A nanobody that is to hold this site on the dinitrogenase iron-molybdenum cofactor biosynthesis domain-containing protein from Thermoprotei must solve two problems at once. The surface mixes exposed strand edges and loops, so greasy side chains need snug partners, while several lysines and an arginine need acidic or polar company. Everything said here about structure and binding was computed; none of it was observed in an experiment.

Target sequence: MSRYVRTLLPTYQPGGLKAKVYPHWRDSPTFTKVCLSKEGVRCVRSFKLASDELLVELIKREGVNYVIALSLSTRALELLTNLGVKVLTGKFSTVEEALRKFKEGKLFLLTLNKVRIGGLPLDP

Starting nanobody, numbered straight along the chain: EVQLVESGGGLVQAGDSLRLSCTASGRSLDTATVAWFRQAPGKEREFVSVIVDVLGRRDYADSVRGRFSISADSAKNTVYLQMNSLKPEDTAVYYCAVDPGIIGPDHPRPDAYDHWGQGTQVTVSS

The predicted pose of the binder on its target:
């Protein structure tokens, strides 16, 4: 079976590839999951969530590998890291742009004990 | 436990080709960032090439671009470095390195990688 990675992005409604990425992880009205491989996009799904508990459940159920976001709090980073999810950030507007930069290696990994090149400040 | 084993090094003449292999156990390489580095005597370890196979991403140091190519065989959990048109300047110990995640701009930095092989010697004579 073809291998792919599963990404999740906070998005404005209705979500999807053309949606704008929502600026803050915690307050996002929808989340867009995209499955990527070298052959391209393998899945696109959008979710409306009512609580943090449902978001954790979604991440586990959907097997999310990467979160791609413009900003998130230290607490959100801790939560995602503890779930085994890697958090990427950078400069982008839409899901498509963020994923292009992901494929091109232009996004920055955020870790709790290291700040990668570009060390974007973590914000509440 | 992740282990990486490089092979395929040797002594060759300038202009020859070699293919290096890096085989992993304990972790799948296809969703990881896998890189080749090299270290010549008295020099710092330098970036050679990187692959993120699941995304089809490949990149090369300028000194090897056009001569070297990196590829993967997921069925064998192996990454290859095809080295063509070898020069005496390519003489070095070549190391395979892996990180379980997808690395962005940090991929040329040795400290971005969790696991390293023991290296394989490539010697290119005039």
């Amino acid at each position: 079976m073809s291998r792919y990675v599963r990404t999740l992005l906070p998005t404005y409604q209705p979500g999807g590839l053309k949606a704008k990425v929502y600026p803050h992880w915690r307050d996002s009205p929808t989340f867009t999951k995209v499955c990527l491989s070298k052959e391209g996009v393998r899945c696109v799904r959008s979710f409306k969530l009512a609580s943090d508990e449902l978001l954790v459940e979604l991440i586990k159920r959907e097997g999310v590998n990467y979160v791609i976001a413009l900003s998130l709090s230290t607490r959100a980073l801790e939560l995602l890291t503890n779930l085994g999810v890697k958090v990427l950030t950078g400069k982008f507007s839409t899901v498509e742009e963020a994923l292009r930069k992901f494929k091109e290696g232009k996004l920055f990994l955020l870790t709790l004990n290291k700040v990668r090149i570009g060390g974007l400040p973590l914000d509440p | 436990e992740v282990q990486l084993v490089e092979s395929g090094g040797g002594l060759v003449q300038a202009g020859d080709s070699l293919r290096l292999s890096c085989t992993a156990s304990g972790r799948s390489l296809d969703t990881a960032t896998v890189a080749w580095f090299r270290q010549a005597p008295g020099k710092e370890r330098e970036f050679v090439s990187v692959i993120v196979d699941v995304l089809g991403r490949r990149d090369y140091a300028d000194s090897v671009r056009g001569r070297f190519s990196i590829s993967a065989d997921s069925a064998k959990n192996t990454v290859y470095l095809q080295m063509n048109s070898l020069k005496p300047e390519d003489t070095a110990v070549y190391y395979c390195a892996v990180d379980p995640g997808i690395i962005g701009p940090d991929h040329p930095r040795p400290d971005a990688y969790d696991h390293w092989g023991q290296g394989t010697q490539v010697t290119v004579s005039s």

On the target, Arg3, Lys38, Lys103 and Lys106 supplied positive charge, while Val5, Leu36, Phe102, Phe108 and Leu109 supplied greasy surface. The nanobody met them with its three binding loops, CDR1, CDR2 and CDR3. In the starting model, CDR2 covered Arg3 to Val5, Lys38 and the stretch from Phe102 to Gly105, while CDR3 reached Tyr66 and Phe108. This nanobody was the first parent.

The first mutant carried serine in place of Asp30 in CDR1 and leucine in place of Gly104 in CDR3. Asp30 had lain against the target's Arg3 and formed a salt bridge with it; Gly104 had only brushed the target's Gly105 and Leu107. The mutant scored far below the parent, which was kept. Neither new residue could be placed reliably against the target. Serine has no charge to offer Arg3, which may have contributed, but the pair was not separated.

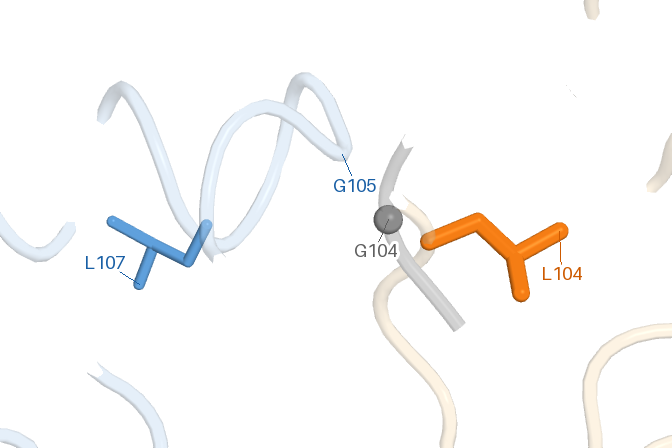
Leucine in place of the nanobody's Gly104, with the old side chain in gray, the new one in orange and the target's Gly105 and Leu107 in blue. Each close-up shows one of several predicted models, with close polar atoms joined by dashes; the text goes by what most predictions agree on, which may be fewer bonds.

Next came serine in place of Val54 in CDR2, together with aspartate in place of Ala112 in CDR3. Val54 had nestled against the target's Arg3, Tyr4 and Val5 and shared a backbone-to-backbone hydrogen bond with Lys38, while Ala112 had made slight contact with Arg116. Predicted affinity fell sharply, and the parent stayed in place. No dependable contacts could be assigned to either replacement. Serine is smaller and more polar than valine, a plausible handicap beside Val5, though the aspartate may have shared the blame.

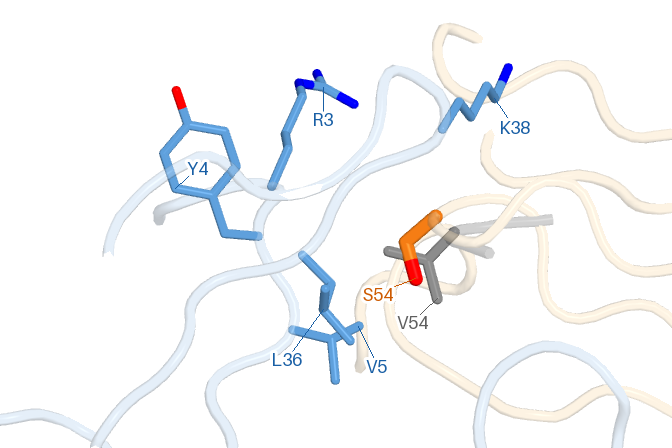
Serine in place of the nanobody's Val54, near the target's Arg3, Tyr4, Val5, Leu36 and Lys38.

Two CDR3 positions changed in the following mutant: leucine in place of Ile102 and glycine in place of Asp106. The backbone of Ile102 had hydrogen-bonded to the target's Tyr66, and its side chain had rested on Tyr66 and Phe102. Asp106 had leaned on Arg116. This combination was predicted to be severely damaging, so the parent was retained. The model gave no trustworthy placement for either residue. Glycine removed a side chain and its charge, but the result alone could not say which replacement mattered.

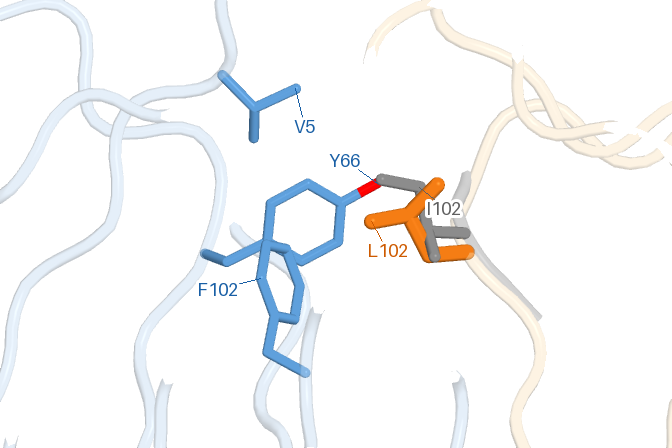
Leucine in place of the nanobody's Ile102, near the target's Val5, Tyr66 and Phe102.

Glycine in place of Arg109, in CDR3, tested a residue that had made no lasting contact with the target. The mutant ranked worse than the parent, which remained the reference. Glycine's position was not reliably resolved either. The contacts did not explain the loss; because glycine is unusually flexible, a less well-ordered loop was one possibility.

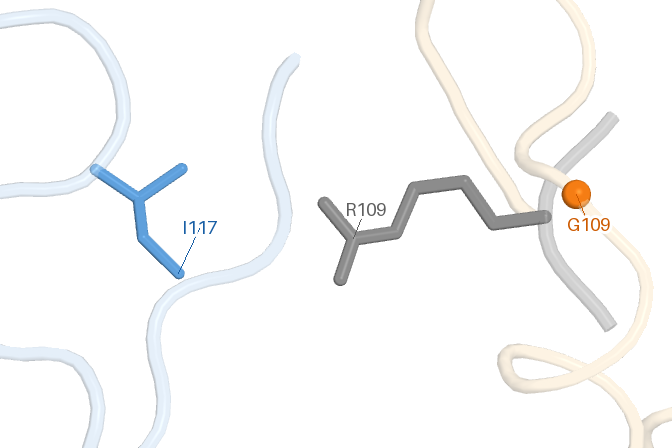
Glycine in place of the nanobody's Arg109, near the target's Ile117.

Leucine in place of Ile102 was then tried by itself. In the parent, this CDR3 isoleucine still hydrogen-bonded to Tyr66 through its backbone and touched Tyr66 and Phe102 of the target with its side chain. The modelled interaction became far weaker, and the parent was unchanged. Again leucine had no reliable placement. This single replacement was therefore enough to cause a large predicted loss. The two side chains are equally greasy and similar in size, so their different branching was the likelier issue.

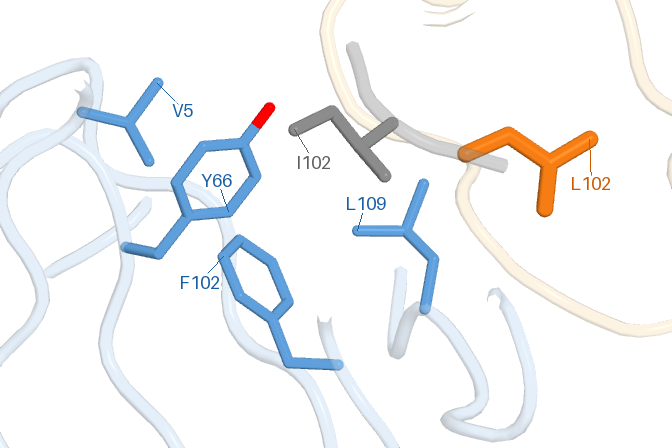
Leucine alone in place of the nanobody's Ile102, near the target's Val5, Tyr66, Phe102 and Leu109.

One residue earlier in CDR3, asparagine took the place of Gly101, which had barely met the target's Tyr66 and Lys86. The mutant ranked better and became the new parent. Asn101 now lay against Lys86 and Leu109. Glycine has no side chain, so the likely benefit was the added contact surface, with a polar group suited to a site near lysine.

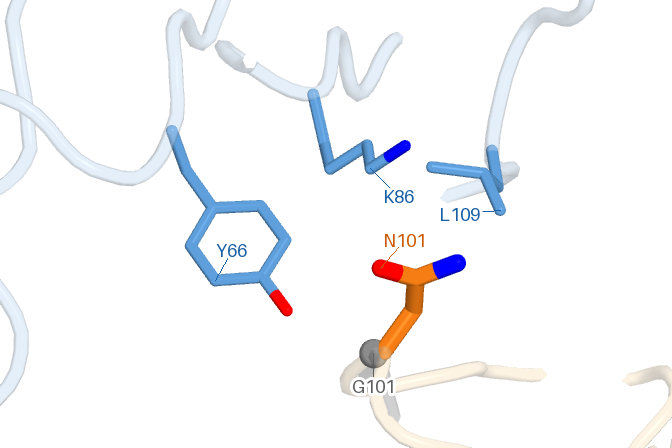
Asparagine in place of the nanobody's Gly101, near the target's Tyr66, Lys86 and Leu109.

In CDR2, phenylalanine replaced Leu55, whose side chain had covered the target's Phe102 and Lys103. The mutant scored below the parent, and the parent was kept. Yet Phe55 kept both contacts and added Val5 and Leu36, while the nanobody's Ile102 also gained contact with Val5. More contact did not mean stronger predicted binding here; the bulk of the aromatic ring may have carried a cost that the contacts did not reveal.

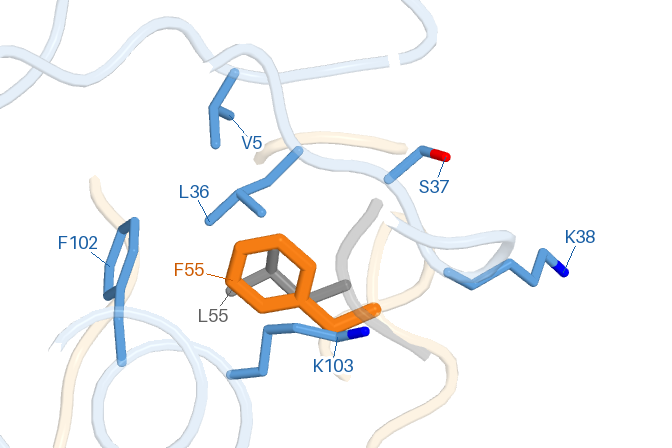
Phenylalanine in place of the nanobody's Leu55, near the target's Val5, Leu36, Ser37, Lys38, Phe102 and Lys103.

Another mutant paired threonine in place of Ser28 in CDR1 with glutamate in place of Asp53 in CDR2. Ser28 had only grazed the target's Arg3, whereas Asp53 had held a salt bridge with Lys38. Predicted affinity rose, and this double mutant became the parent. Glu53 preserved the salt bridge, Thr28 made no lasting contact, and the nanobody's unchanged Arg57 gained side-chain hydrogen bonds to the backbone of Phe102 and Lys103. Keeping the negative charge opposite lysine probably helped, but the two replacements were never judged separately.

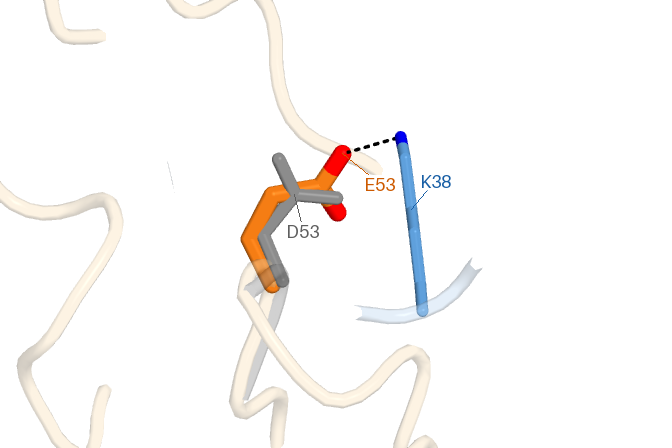
Glutamate in place of the nanobody's Asp53, near the target's Lys38.

Glutamine then stood in place of Asp30 in CDR1, with valine in place of Asp106 in CDR3. In this parent, Asp30 touched the target's Arg3 but no longer formed a salt bridge, and Asp106 had no steady partner. The mutant ranked far worse and was set aside. Neither replacement settled into a dependable position. Both removed a negative charge from a nanobody facing a basic surface, a plausible shared weakness, although their separate effects stayed unknown.

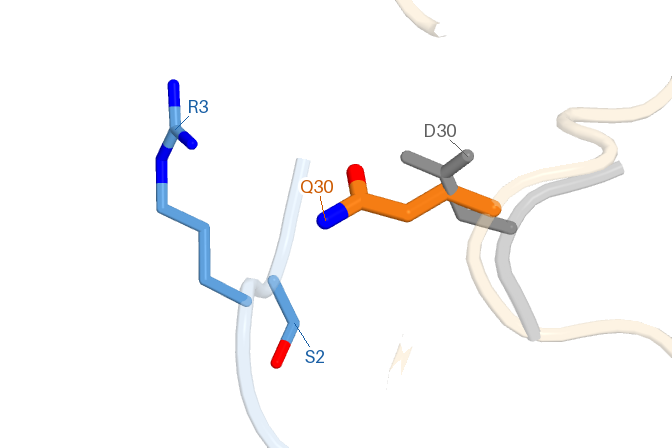
Glutamine in place of the nanobody's Asp30, near the target's Ser2 and Arg3.

Histidine in place of Asp30 was combined with leucine in place of Ile102. Asp30 had rested against the target's Arg3; Ile102 had kept its backbone hydrogen bond to Tyr66 and its contacts with Tyr66 and Phe102. The pair was predicted to be strongly damaging, and the parent held its place. Neither side chain could be located with confidence. Since leucine at position 102 had already been costly alone, it probably accounted for much of the fall, leaving histidine's part unclear.

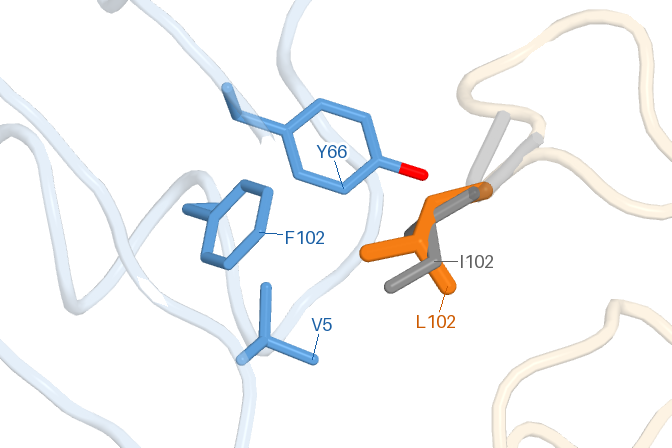
Leucine in place of the nanobody's Ile102, in the mutant that also carried His30, near the target's Val5, Tyr66 and Phe102.

A further mutant had phenylalanine in place of Val54 and valine in place of Ile102. Val54 had contacted the target's Arg3, Tyr4 and Val5 and paired with Lys38 through the backbone; Ile102 had engaged Tyr66 and Phe102. The modelled interaction weakened greatly, and the parent was not changed. The contacts of both replacements were left unresolved. One side chain had grown and the other had shrunk, so a poorer fit was likely, but the effects could not be divided.

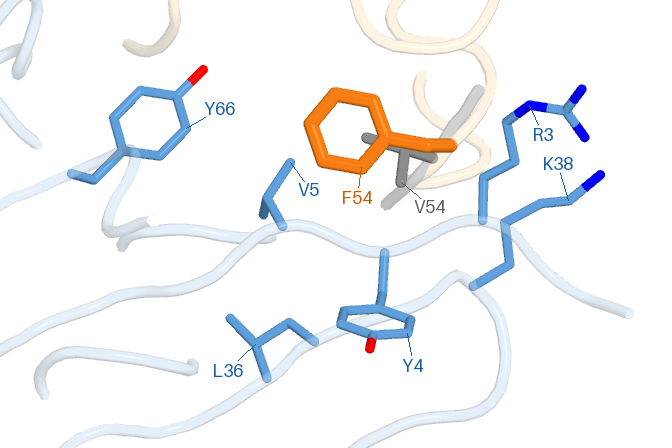
Phenylalanine in place of the nanobody's Val54, near the target's Arg3, Tyr4, Val5, Leu36, Lys38 and Tyr66.

Arginine in place of Gly56 in CDR2 accompanied phenylalanine in place of Pro105 in CDR3. Gly56 had scarcely met the target's Lys38, while Pro105 had sat against Lys106 and Phe108. The mutant ranked worse, so the parent continued. This happened despite new contacts: Arg56 touched Lys38 and hydrogen-bonded to its backbone, and Phe105 added contact with Leu107 and a backbone-to-backbone hydrogen bond with Gly105. Elsewhere, Val54 lost Arg3, Arg57 lost Gly105 and Asn101 lost Leu109. Placing arginine beside lysine may have added repulsion, but the pair left the cause open.

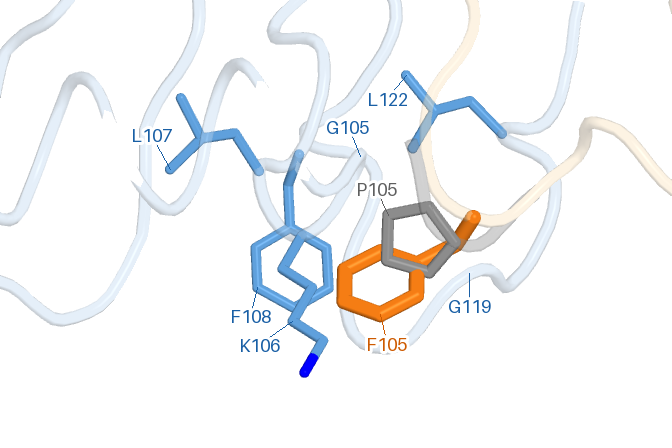
Phenylalanine in place of the nanobody's Pro105, near the target's Gly105, Lys106, Leu107, Phe108, Gly119 and Leu122.

Two CDR3 acids were replaced next, with asparagine in place of Asp99 and glutamate in place of Asp106. Neither aspartate had made steady contact with the target in the parent. The double mutant scored above it and became the new parent. Asn99 still touched nothing lastingly, but Glu106 lay against Phe108 and its side chain hydrogen-bonded to the backbone of Leu109. Glutamate's extra length offered a likely reason for the new contacts, though Asn99 could not be excluded as a contributor.

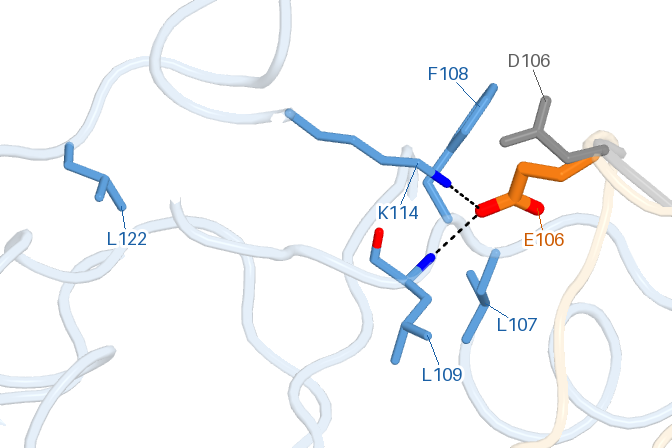
Glutamate in place of the nanobody's Asp106, near the target's Leu107, Phe108, Leu109, Lys114 and Leu122.

Asparagine in place of Thr31 in CDR1 was joined by leucine in place of Gly56 in CDR2. Thr31 had no steady target contact, and Gly56 only skimmed Lys38. Predicted affinity fell, and the parent was kept. Asn31 remained without a lasting partner, while Leu56 settled on Lys38; the nanobody's Ile102 gained Val5, but its Val54 lost Tyr4. Leucine offers lysine no charge or polar partner, which may have limited the value of that contact. The contacts did not settle which replacement was responsible.

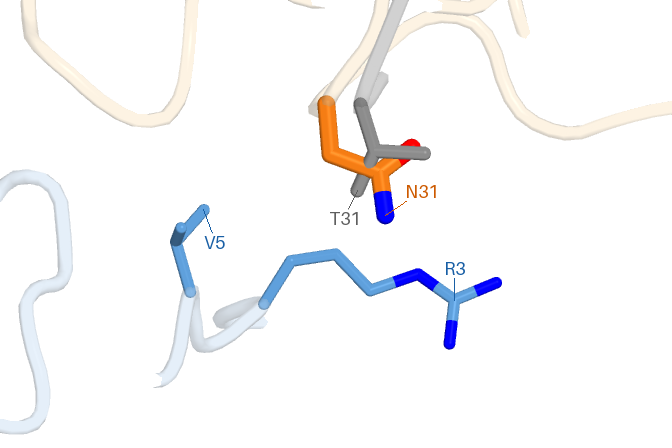
Asparagine in place of the nanobody's Thr31, near the target's Arg3 and Val5.

Asparagine in place of Asp30 was also tested with isoleucine in place of Leu55. Asp30 now only brushed the target's Arg3, and Leu55 covered Leu36, Phe102 and Lys103. Together the replacements were predicted to be tolerated: the mutant ranked about level with the parent, which was retained. The side chain of Asn30 hydrogen-bonded to the backbone of Ser2, whereas Ile55 kept only Phe102. A polar gain may have offset a greasy loss, though this was not tested separately.

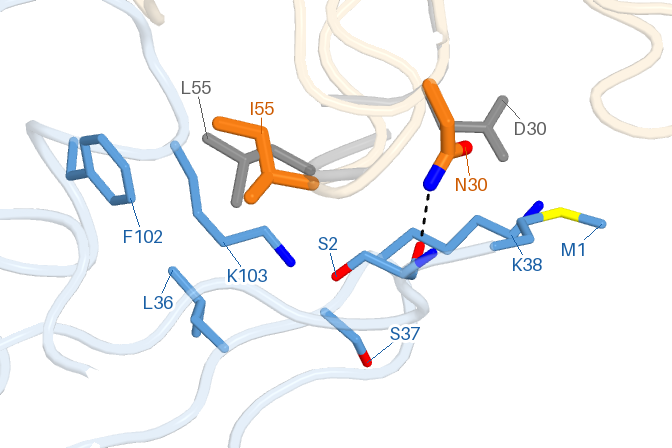
Isoleucine in place of the nanobody's Leu55 and asparagine in place of its Asp30, near the target's Met1, Ser2, Leu36, Ser37, Lys38, Phe102 and Lys103.

The best design was therefore the parent carrying Thr28, Glu53, Asn99, Asn101 and Glu106. It was predicted to bind far better than the starting nanobody, with a confidently modelled interface.

Final nanobody: EVQLVESGGGLVQAGDSLRLSCTASGRTLDTATVAWFRQAPGKEREFVSVIVEVLGRRDYADSVRGRFSISADSAKNTVYLQMNSLKPEDTAVYYCAVNPNIIGPEHPRPDAYDHWGQGTQVTVSS

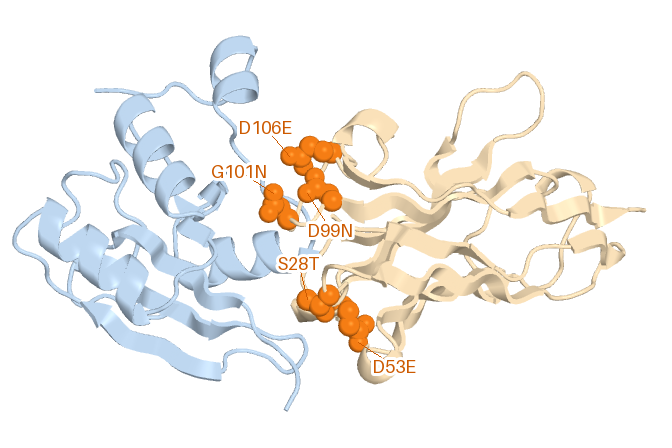
The whole final complex, with the target in pale blue, the nanobody in pale orange and the side chains that differ from the start shown as orange spheres.

For this target, the predictions favored a nanobody that combined a closely fitted greasy core with acidic and polar contacts around it. Ile102 was the clearest anchor: leucine alone was costly, and valine did badly in a pair. Val54 also belonged to the core, although serine and phenylalanine were tried there only alongside other changes. At position 55, a medium-sized greasy side chain was favored; phenylalanine ranked worse despite touching more, while isoleucine was tolerated in company with Asn30.

Around that core, the models favored an acid at position 53 facing Lys38, with glutamate present in a better-ranked pair. Asparagine at 101 had the clearest individual support among the gains. Glutamate at 106 made useful-looking contacts with Phe108 and Leu109, but shared its gain with Asn99. Arg57, which was never varied, supplied hydrogen bonds to the backbone of Phe102 and Lys103.

The predictions advised against reshaping Ile102, enlarging Leu55 to phenylalanine or replacing Arg109 with glycine. They also gave reason for caution in filling Gly56 or changing Pro105, though neither was tested alone. Asp30 remained uncertain: serine, glutamine and histidine appeared in much worse pairs, but asparagine appeared in a tolerated one. Above all, added contacts were not a sufficient goal; several mutants touched more of the target and still ranked worse.